The target is a bacterial N-acetyltransferase: MAENYELIDNKERHQYEFHVEKYTPRIEYIKSINGEIFLTHTEVPAGLGGRGIGSQLVEKTLQDIERQQLRLVPLCPFIAGYIHKHPEWRRIVLRGVHV

The starting design is a 94-residue minibinder: MSEIDRVIRLLARVIRRIESYPDPKDKKAASILARLKFARATVEPFRRQGNAAADEAFRVLKPYIRRLLESAYRLLRRHPGKFDGISPEDLAII

Predicted starting complex, target first:
């Protein structure tokens, strides 16, 4: 198995993150009171490229969103691209939002 | 014109300005442009629904959209002539 990082929900900064060496790859979010979660920005530092860390971060983030029974609204291209490659995740996308 | 309609029109104008931005290798500009396009695509369904849930979702997104537009304006300030037709007052409606 490749590297396995613990998903951290940083509620103070409103982001999911990993702690990888000196880097903090992250997915920023906004939650509504209606059970919607808007994923607004993804940052994976260039020094971590090619290690599958970005994909693992997205996957664990989507798993946590599903566990919470939230409806996903992807607002950044990294998340949208992941869902194009893994279309099964459309099941948690807010109805009416096209990915 | 509704607030959502005004925001959608502003997003469209700013998107067009950034699409004409002279440095296509600027990764910050590309990131801002992509996020603006997703924001527009998300707000359009809320306008069509026009119900309480859509209004709340728009209200939640509005500060994010404002910050995104502010980033876009800071980017465009590097080229002063590019601001013609877009004013600071446009940000006040958000």

The binder rests its second and third helices on the target. From the second helix, Arg35 meets target His41, Thr42 meets target Val73 and Leu75, and Phe38 covers a largely nonpolar patch of target Leu75, Cys76, Pro77 and Ala80. The target has its own Phe38, on a strand, contacted by binder Phe46, Val60 and Leu61. From the third helix, Glu56, Val60 and Tyr64 lie along target Ile30, Ser32, Ile33 and Thr40.

Every structure and outcome here comes from computing and comparing models, not from measurement.

## Candidate 1: position 60

Binder Val60, which lies against target Ser32 and Phe38, changes to Glu. The predicted effect on binding is a loss. The binder can no longer be placed reliably, perhaps because a charged group is costly to bury beside an aromatic ring.

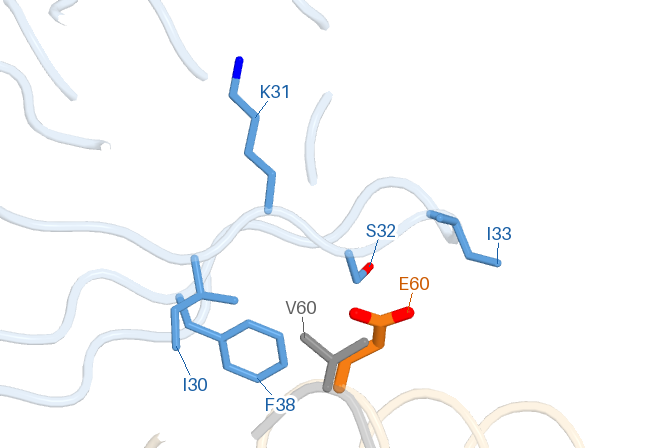
Val60 to Glu, with the old side chain gray, the new one orange and target residues, including Ser32 and Phe38, blue. These views use one predicted model apiece and draw its polar contacts as dashes; only those that persist from model to model count as bonds in the text.

## Candidate 2: position 61

Binder Leu61, in contact with target Phe38, changes to Ile. Computed binding shows a decrease, and the binder's position becomes uncertain. Ile branches closer to the backbone than Leu and may fit less well in these particular surroundings.

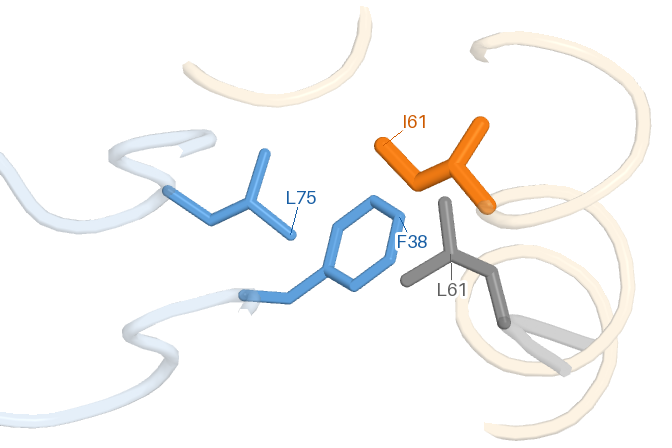
Leu61 to Ile beside target Phe38 and Leu75.

## Candidate 3: positions 34, 38, 46 and 61

The binder changes are Ala34 to Met, Phe38 to Lys, Phe46 to His and Leu61 to Met. Ala34 grazes target Pro77, binder Phe38 covers the nonpolar patch, and the other two touch target Phe38. With these changes, the binder is predicted to bind about equally well. No dependable arrangement emerges to explain why, and the starting design stays.

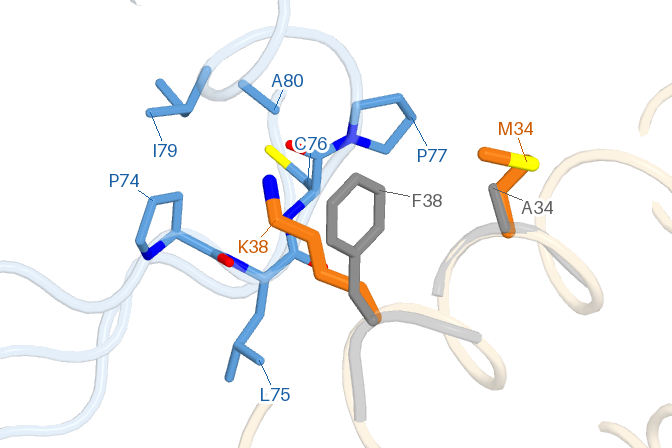
Phe38 to Lys and Ala34 to Met, overlaid on the earlier pose near target Leu75 and Pro77.

## Candidate 4: positions 12, 38, 39 and 60

Binder Ala12 changes to Gly, Phe38 to Val, Ala39 to Val and Val60 to Leu. Ala12 has no steady partner, Phe38 covers the patch, Ala39 brushes target Leu75, and Val60 meets target Ser32 and Phe38. The prediction is essentially no change in binding, so none is kept.

Val38 retains only target Leu75, and Leu60 only Ser32. New contacts, from binder Arg35 to target Pro77 and binder Ala57 to target Phe38, may compensate.

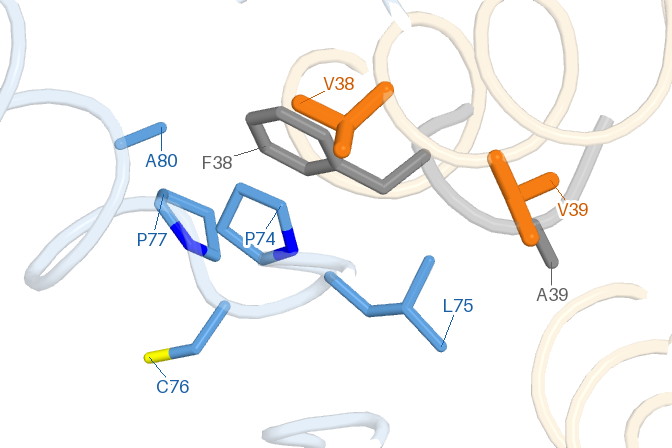
Phe38 to Val and Ala39 to Val near target Leu75, Cys76 and Pro77.

## Candidate 5: positions 31, 38, 61 and 64

Binder Ser31 changes to Ala, Phe38 to Gln, Leu61 to Met and Tyr64 to Asn. Ser31 has no steady contact, while the others touch, respectively, the patch, target Phe38, and target Ile30 and Thr40. Modelled binding decreases, with no reliable placement. Trading two aromatic rings for small polar amides probably removes useful packing.

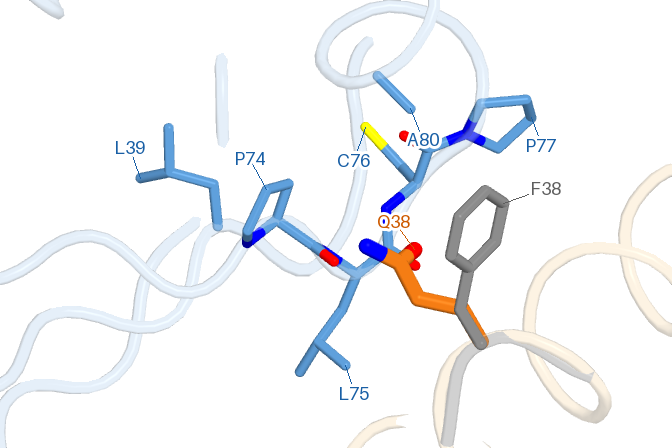
Phe38 to Gln, overlaid on the earlier pose near target Leu75 and Ala80.

## Candidate 6: positions 31, 53, 61 and 64

Binder Ser31 changes to Arg, Ala53 to Leu, Leu61 to Arg and Tyr64 to Asp. Ala53 just reaches target Asn34, while Leu61 and Tyr64 rest on the target's strands. If these changes are made, the binder is expected to bind worse. Its placement is unresolved, but charges facing target Phe38 and Ile30 are a plausible cause.

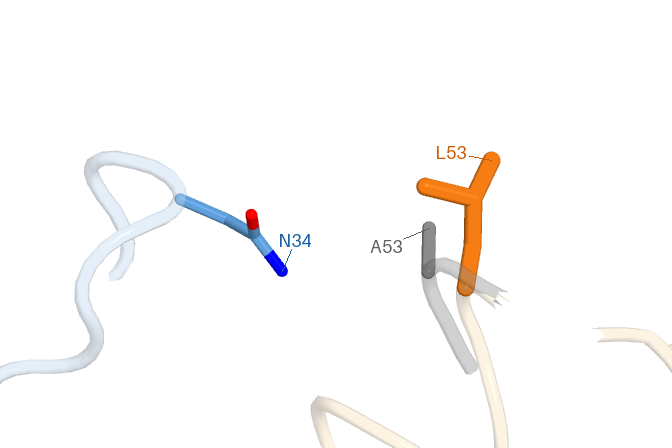
Ala53 to Leu, overlaid on the earlier pose beside target Asn34.

## Candidate 7: positions 31, 39, 60 and 64

Binder Ser31 changes to Lys, Ala39 to Val, Val60 to Ile and Tyr64 to Phe. Ala39 skims target Leu75, and Val60 and Tyr64 together cover target Ile30, Ser32, Phe38 and Thr40. The computed verdict is a loss of binding. Three of the changes are chemically mild, but without a trustworthy complex the cause remains open.

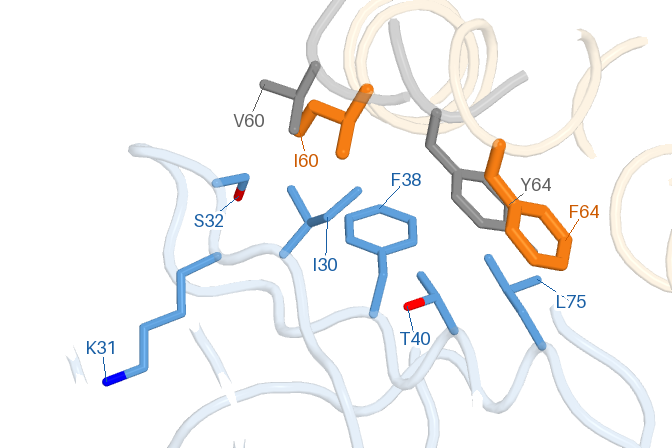
Val60 to Ile and Tyr64 to Phe near target Ile30, Phe38 and Thr40.

## Candidate 8: position 38

Binder Phe38, on target Leu75, Cys76, Pro77 and Ala80, changes to Leu. Predicted binding shows a large increase, making this the best design so far.

Leu38 holds target Leu75, Cys76 and Ala80. Elsewhere, binder Arg35 gains target Pro77, and binder Pro45 reaches target Val97. Binder Tyr64 leaves target Ile30 and hydrogen bonds to the backbone of target Leu75. A smaller, still nonpolar side chain seems to let both helices settle better, so one change can matter well beyond its own contacts.

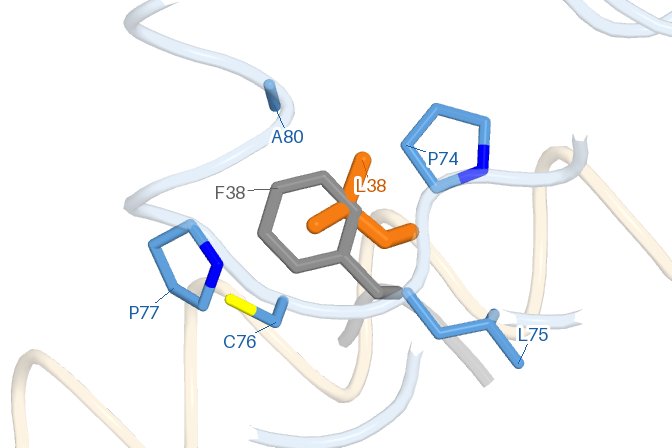
Phe38 to Leu beside target Leu75, Cys76, Pro77 and Ala80.

## Candidate 9: positions 34, 38, 45 and 56

In the Leu38 design, Ala34 changes to His, Leu38 to Ile, Pro45 to Arg and Glu56 to Gln. The first two sit on the patch, Pro45 on target Gly96 and Val97, and Glu56 on target Ile33. So altered, the binder is predicted to bind far worse.

His34 and Arg45 hydrogen bond to the target backbone at Pro74 and Arg95. However, the binder shifts, losing its hydrogen bonds from Arg35 to target His41 and from Tyr64 to target Leu75. The new bonds apparently cannot repay the disturbed fit.

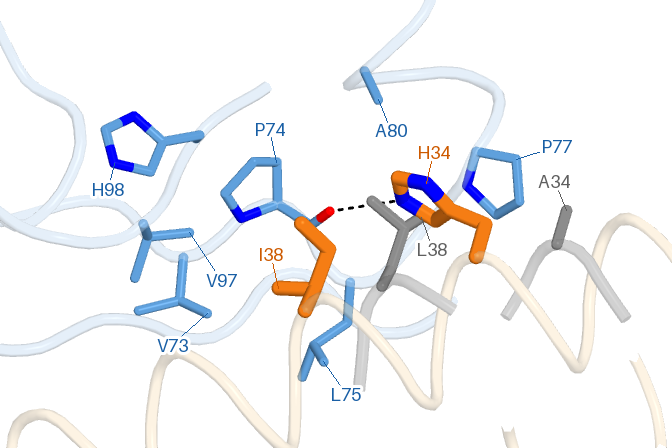
Leu38 to Ile and Ala34 to His near target Pro74, Leu75 and Pro77.

## Candidate 10: position 41

Binder Ala41, lightly touching target Val97 and His98, changes to Pro. The call on modelled binding is a loss. Pro41 only grazes target Gly96 and Val97, and binder Pro45 loses target Val97, although some packing appears elsewhere. Proline lacks the backbone hydrogen that helices use for bonding, so it may distort the second helix.

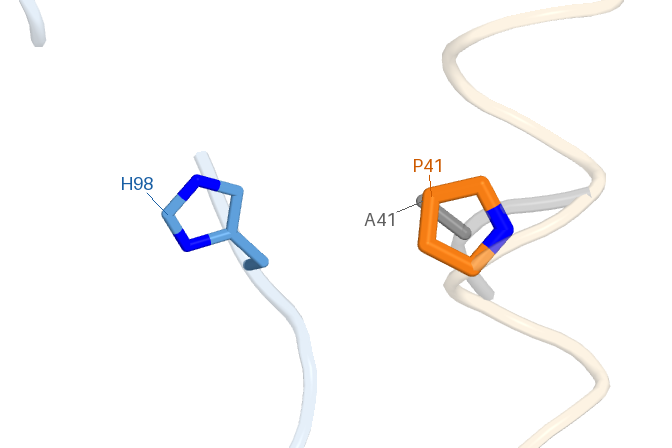
Ala41 to Pro beside target His98.

## Candidate 11: positions 34, 38, 61 and 64

Binder Ala34 changes to Lys, Leu38 to Met, Leu61 to Tyr and Tyr64 to Ile. The first two touch the patch, Leu61 touches target Phe38, and Tyr64 meets target Thr40 and Leu75. Computed binding decreases sharply, and no convincing complex forms. Ile cannot reproduce tyrosine's side-chain hydrogen bond, though any of the four changes could contribute.

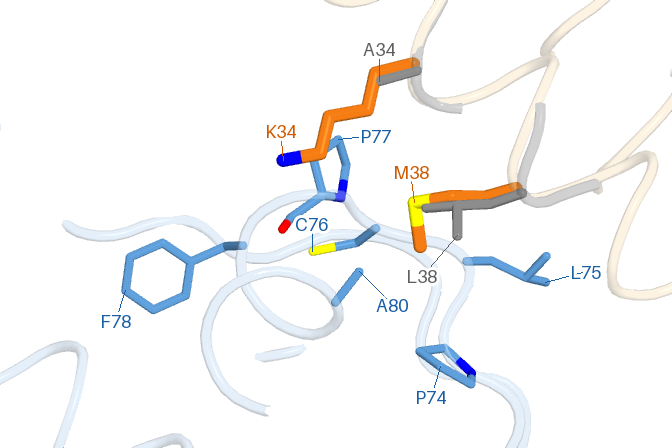
Leu38 to Met and Ala34 to Lys, overlaid on the earlier pose near target Leu75 and Pro77.

## Candidate 12: positions 8, 45, 53 and 61

Binder Ile8 changes to Ala, Pro45 to Leu, Ala53 to Arg and Leu61 to Ile. Ile8 has no steady contact, Pro45 meets target Gly96 and Val97, Ala53 hydrogen bonds through its backbone to target Asn34, and Leu61 touches target Phe38. With this set, the binder is expected to bind better, and all four join Leu38 in the best design so far.

Arg53 lies against target Asn34 and hydrogen bonds to its backbone. Leu45 keeps target Gly96, Ile61 keeps target Phe38, and binder Val60 gains target Ile30. Arginine's reach or the removal of a helix proline may help, but neither is tested alone. Ile61, unfavorable in the starting design, is either tolerated or outweighed here.

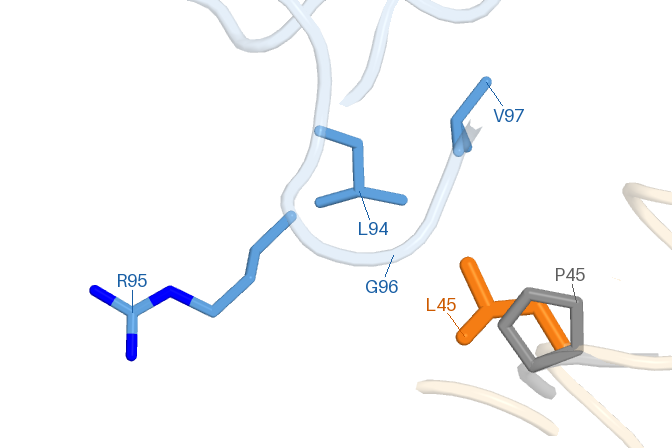
Pro45 to Leu beside target Leu94, Arg95, Gly96 and Val97.

## Candidate 13: position 31

Binder Ser31, at the fringe of target Pro77, changes to Asp. The binding prediction is roughly no change, so Ser stays. Asp31 makes the same glancing contact, and its charge probably remains in water.

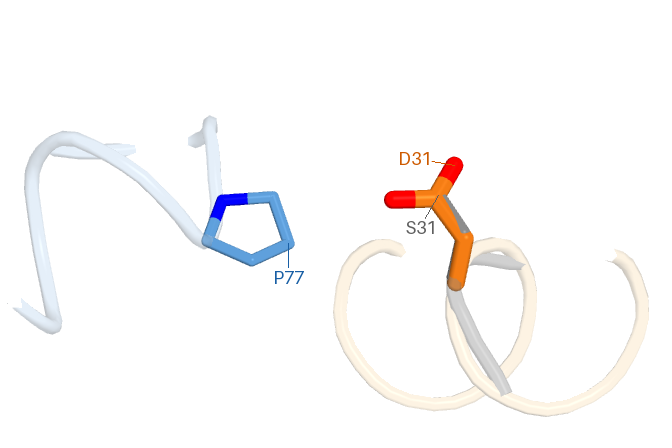
Ser31 to Asp near target Pro77.

## Candidate 14: position 35

Binder Arg35 changes to His. The arginine rests on target Pro77 and hydrogen bonds to target His41 and the backbone of Thr40. Modelled binding shows no clear difference, and Arg stays. His35 keeps only the Pro77 contact, suggesting that those hydrogen bonds add little net benefit.

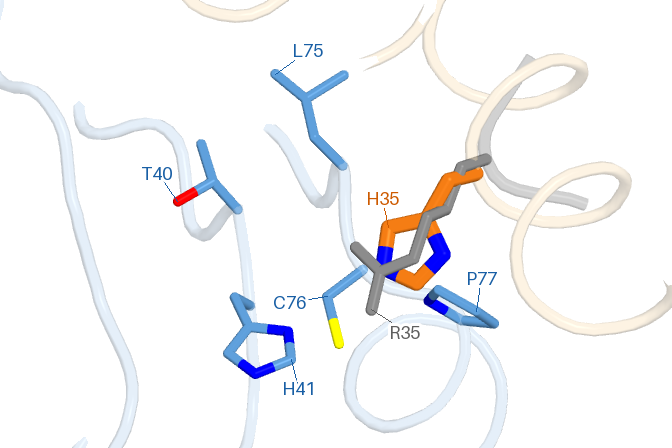
Arg35 to His near target Thr40, His41 and Pro77.

## Candidate 15: positions 31, 53, 56 and 64

Binder Ser31 changes to Ala, Arg53 to Trp, Glu56 to Ala and Tyr64 to Glu. Their target neighbors are, in order, Pro77, Asn34, Ile33, and Thr40 with Leu75. If these changes are made, the binder is predicted to bind far worse. It has no reliable position, possibly because two side chains that both pack and hydrogen bond disappear together.

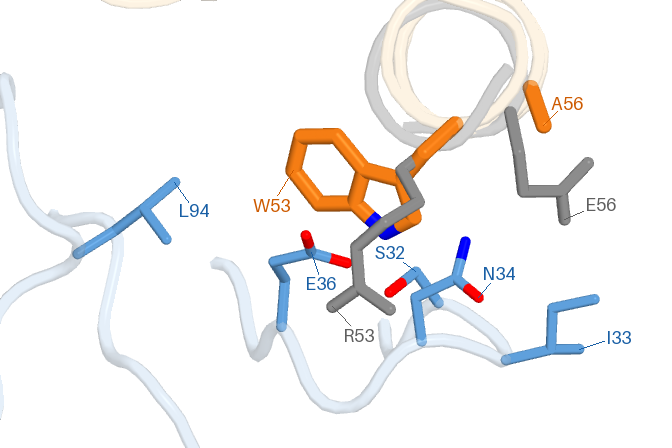
Arg53 to Trp and Glu56 to Ala, overlaid on the earlier pose near target Ile33 and Asn34.

## Candidate 16: position 42

Binder Thr42, against target Val73, changes to Val. The computed call is about the same binding, so Thr stays. Val42 keeps target Val73 and adds Leu75. The two side chains have similar shapes, which may matter more here than the hydroxyl.

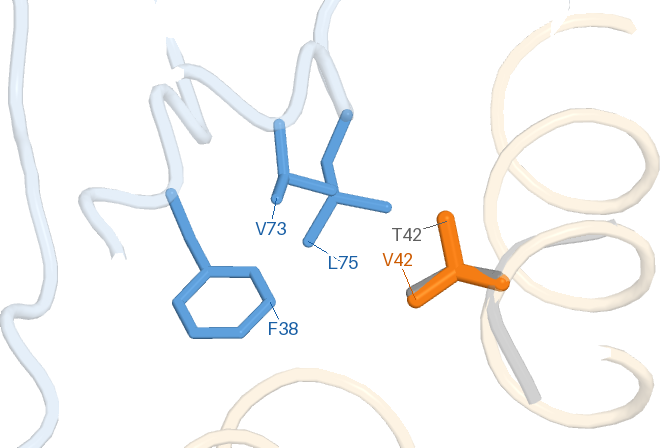
Thr42 to Val near target Phe38, Val73 and Leu75.

## Candidate 17: positions 8, 38, 45 and 53

Binder Ala8 changes to Val, Leu38 to Arg, Leu45 to Tyr and Arg53 to Ala. Ala8 lacks a steady contact, while the others meet the patch, target Gly96 and target Asn34, respectively. Predicted binding decreases.

Arg38 hydrogen bonds to the target backbone at Pro74 and His98, and Tyr45 spreads over target Leu94 to Val97, bonding to the backbone of Arg95. Yet position 38 loses target Cys76 and Pro77, position 53 loses its packing, and binder Tyr64 loses its hydrogen bond. These losses seem to outweigh the additions.

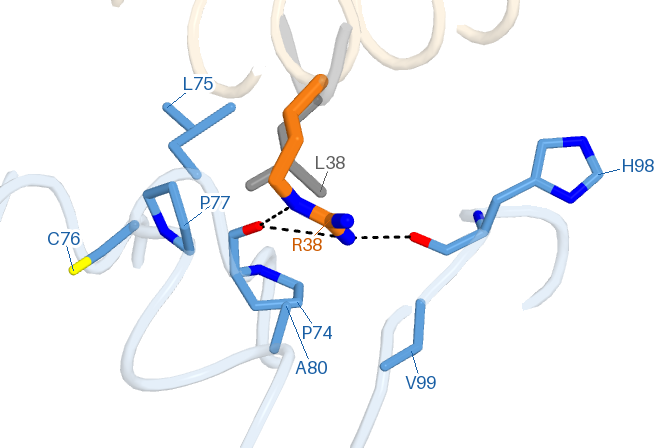
Leu38 to Arg near target Pro74, Leu75, Ala80 and His98.

## Candidate 18: position 79

Binder His79, a loop residue with no lasting target contact, changes to Asn. With this change, the binder is expected to bind about equally well, and His stays. Asn79 also finds no steady partner, which likely explains the result.

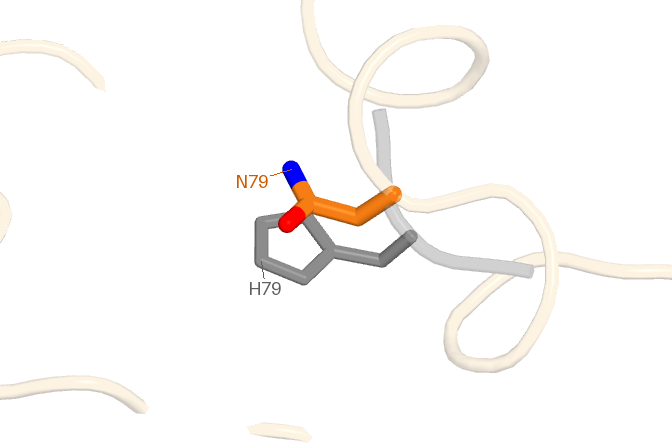
His79 to Asn, with no target residue close enough to draw.

## The resulting design

The best design overall is candidate 12: MSEIDRVARLLARVIRRIESYPDPKDKKAASILARLKLARATVELFRRQGNARADEAFRVIKPYIRRLLESAYRLLRRHPGKFDGISPEDLAII

It carries Ile8 to Ala, Phe38 to Leu, Pro45 to Leu, Ala53 to Arg and Leu61 to Ile. Its interface is modelled with confidence, and it is predicted to bind far better than the start.

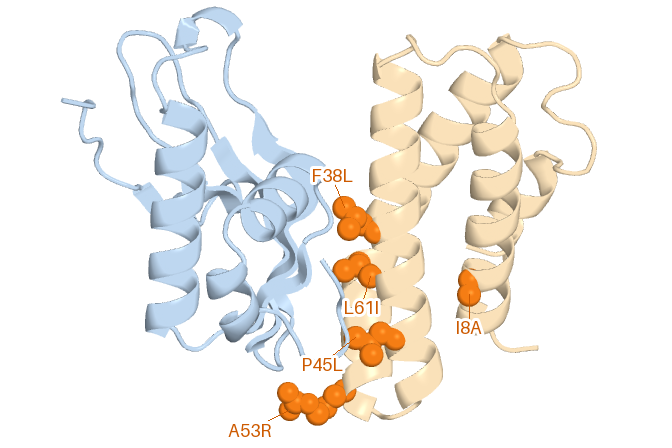
The final complex, with the target pale blue, the binder pale orange and side chains that differ from the start as orange spheres.

## What this target wants

The predictions most clearly favor Leu at binder position 38, a medium-sized nonpolar side chain for target Leu75, Cys76, Pro77 and Ala80. They also favor binder Tyr64, which combines packing with a hydrogen bond to the backbone of target Leu75. Every candidate that replaces it fares worse, though always with other changes present.

Around target Phe38 and Ile30, the models favor nonpolar binder residues: Phe46, Val60 and Ile or Leu at 61. Binder Leu45 and Arg53 suit the target loops at Gly96 and Asn34, with support only as part of a group. Binder positions 31, 35 and 42 allow some variation.

The predictions argue against Glu at binder position 60, Pro at 41, and combinations that gain new hydrogen bonds while disturbing the fit of Leu38 and Tyr64.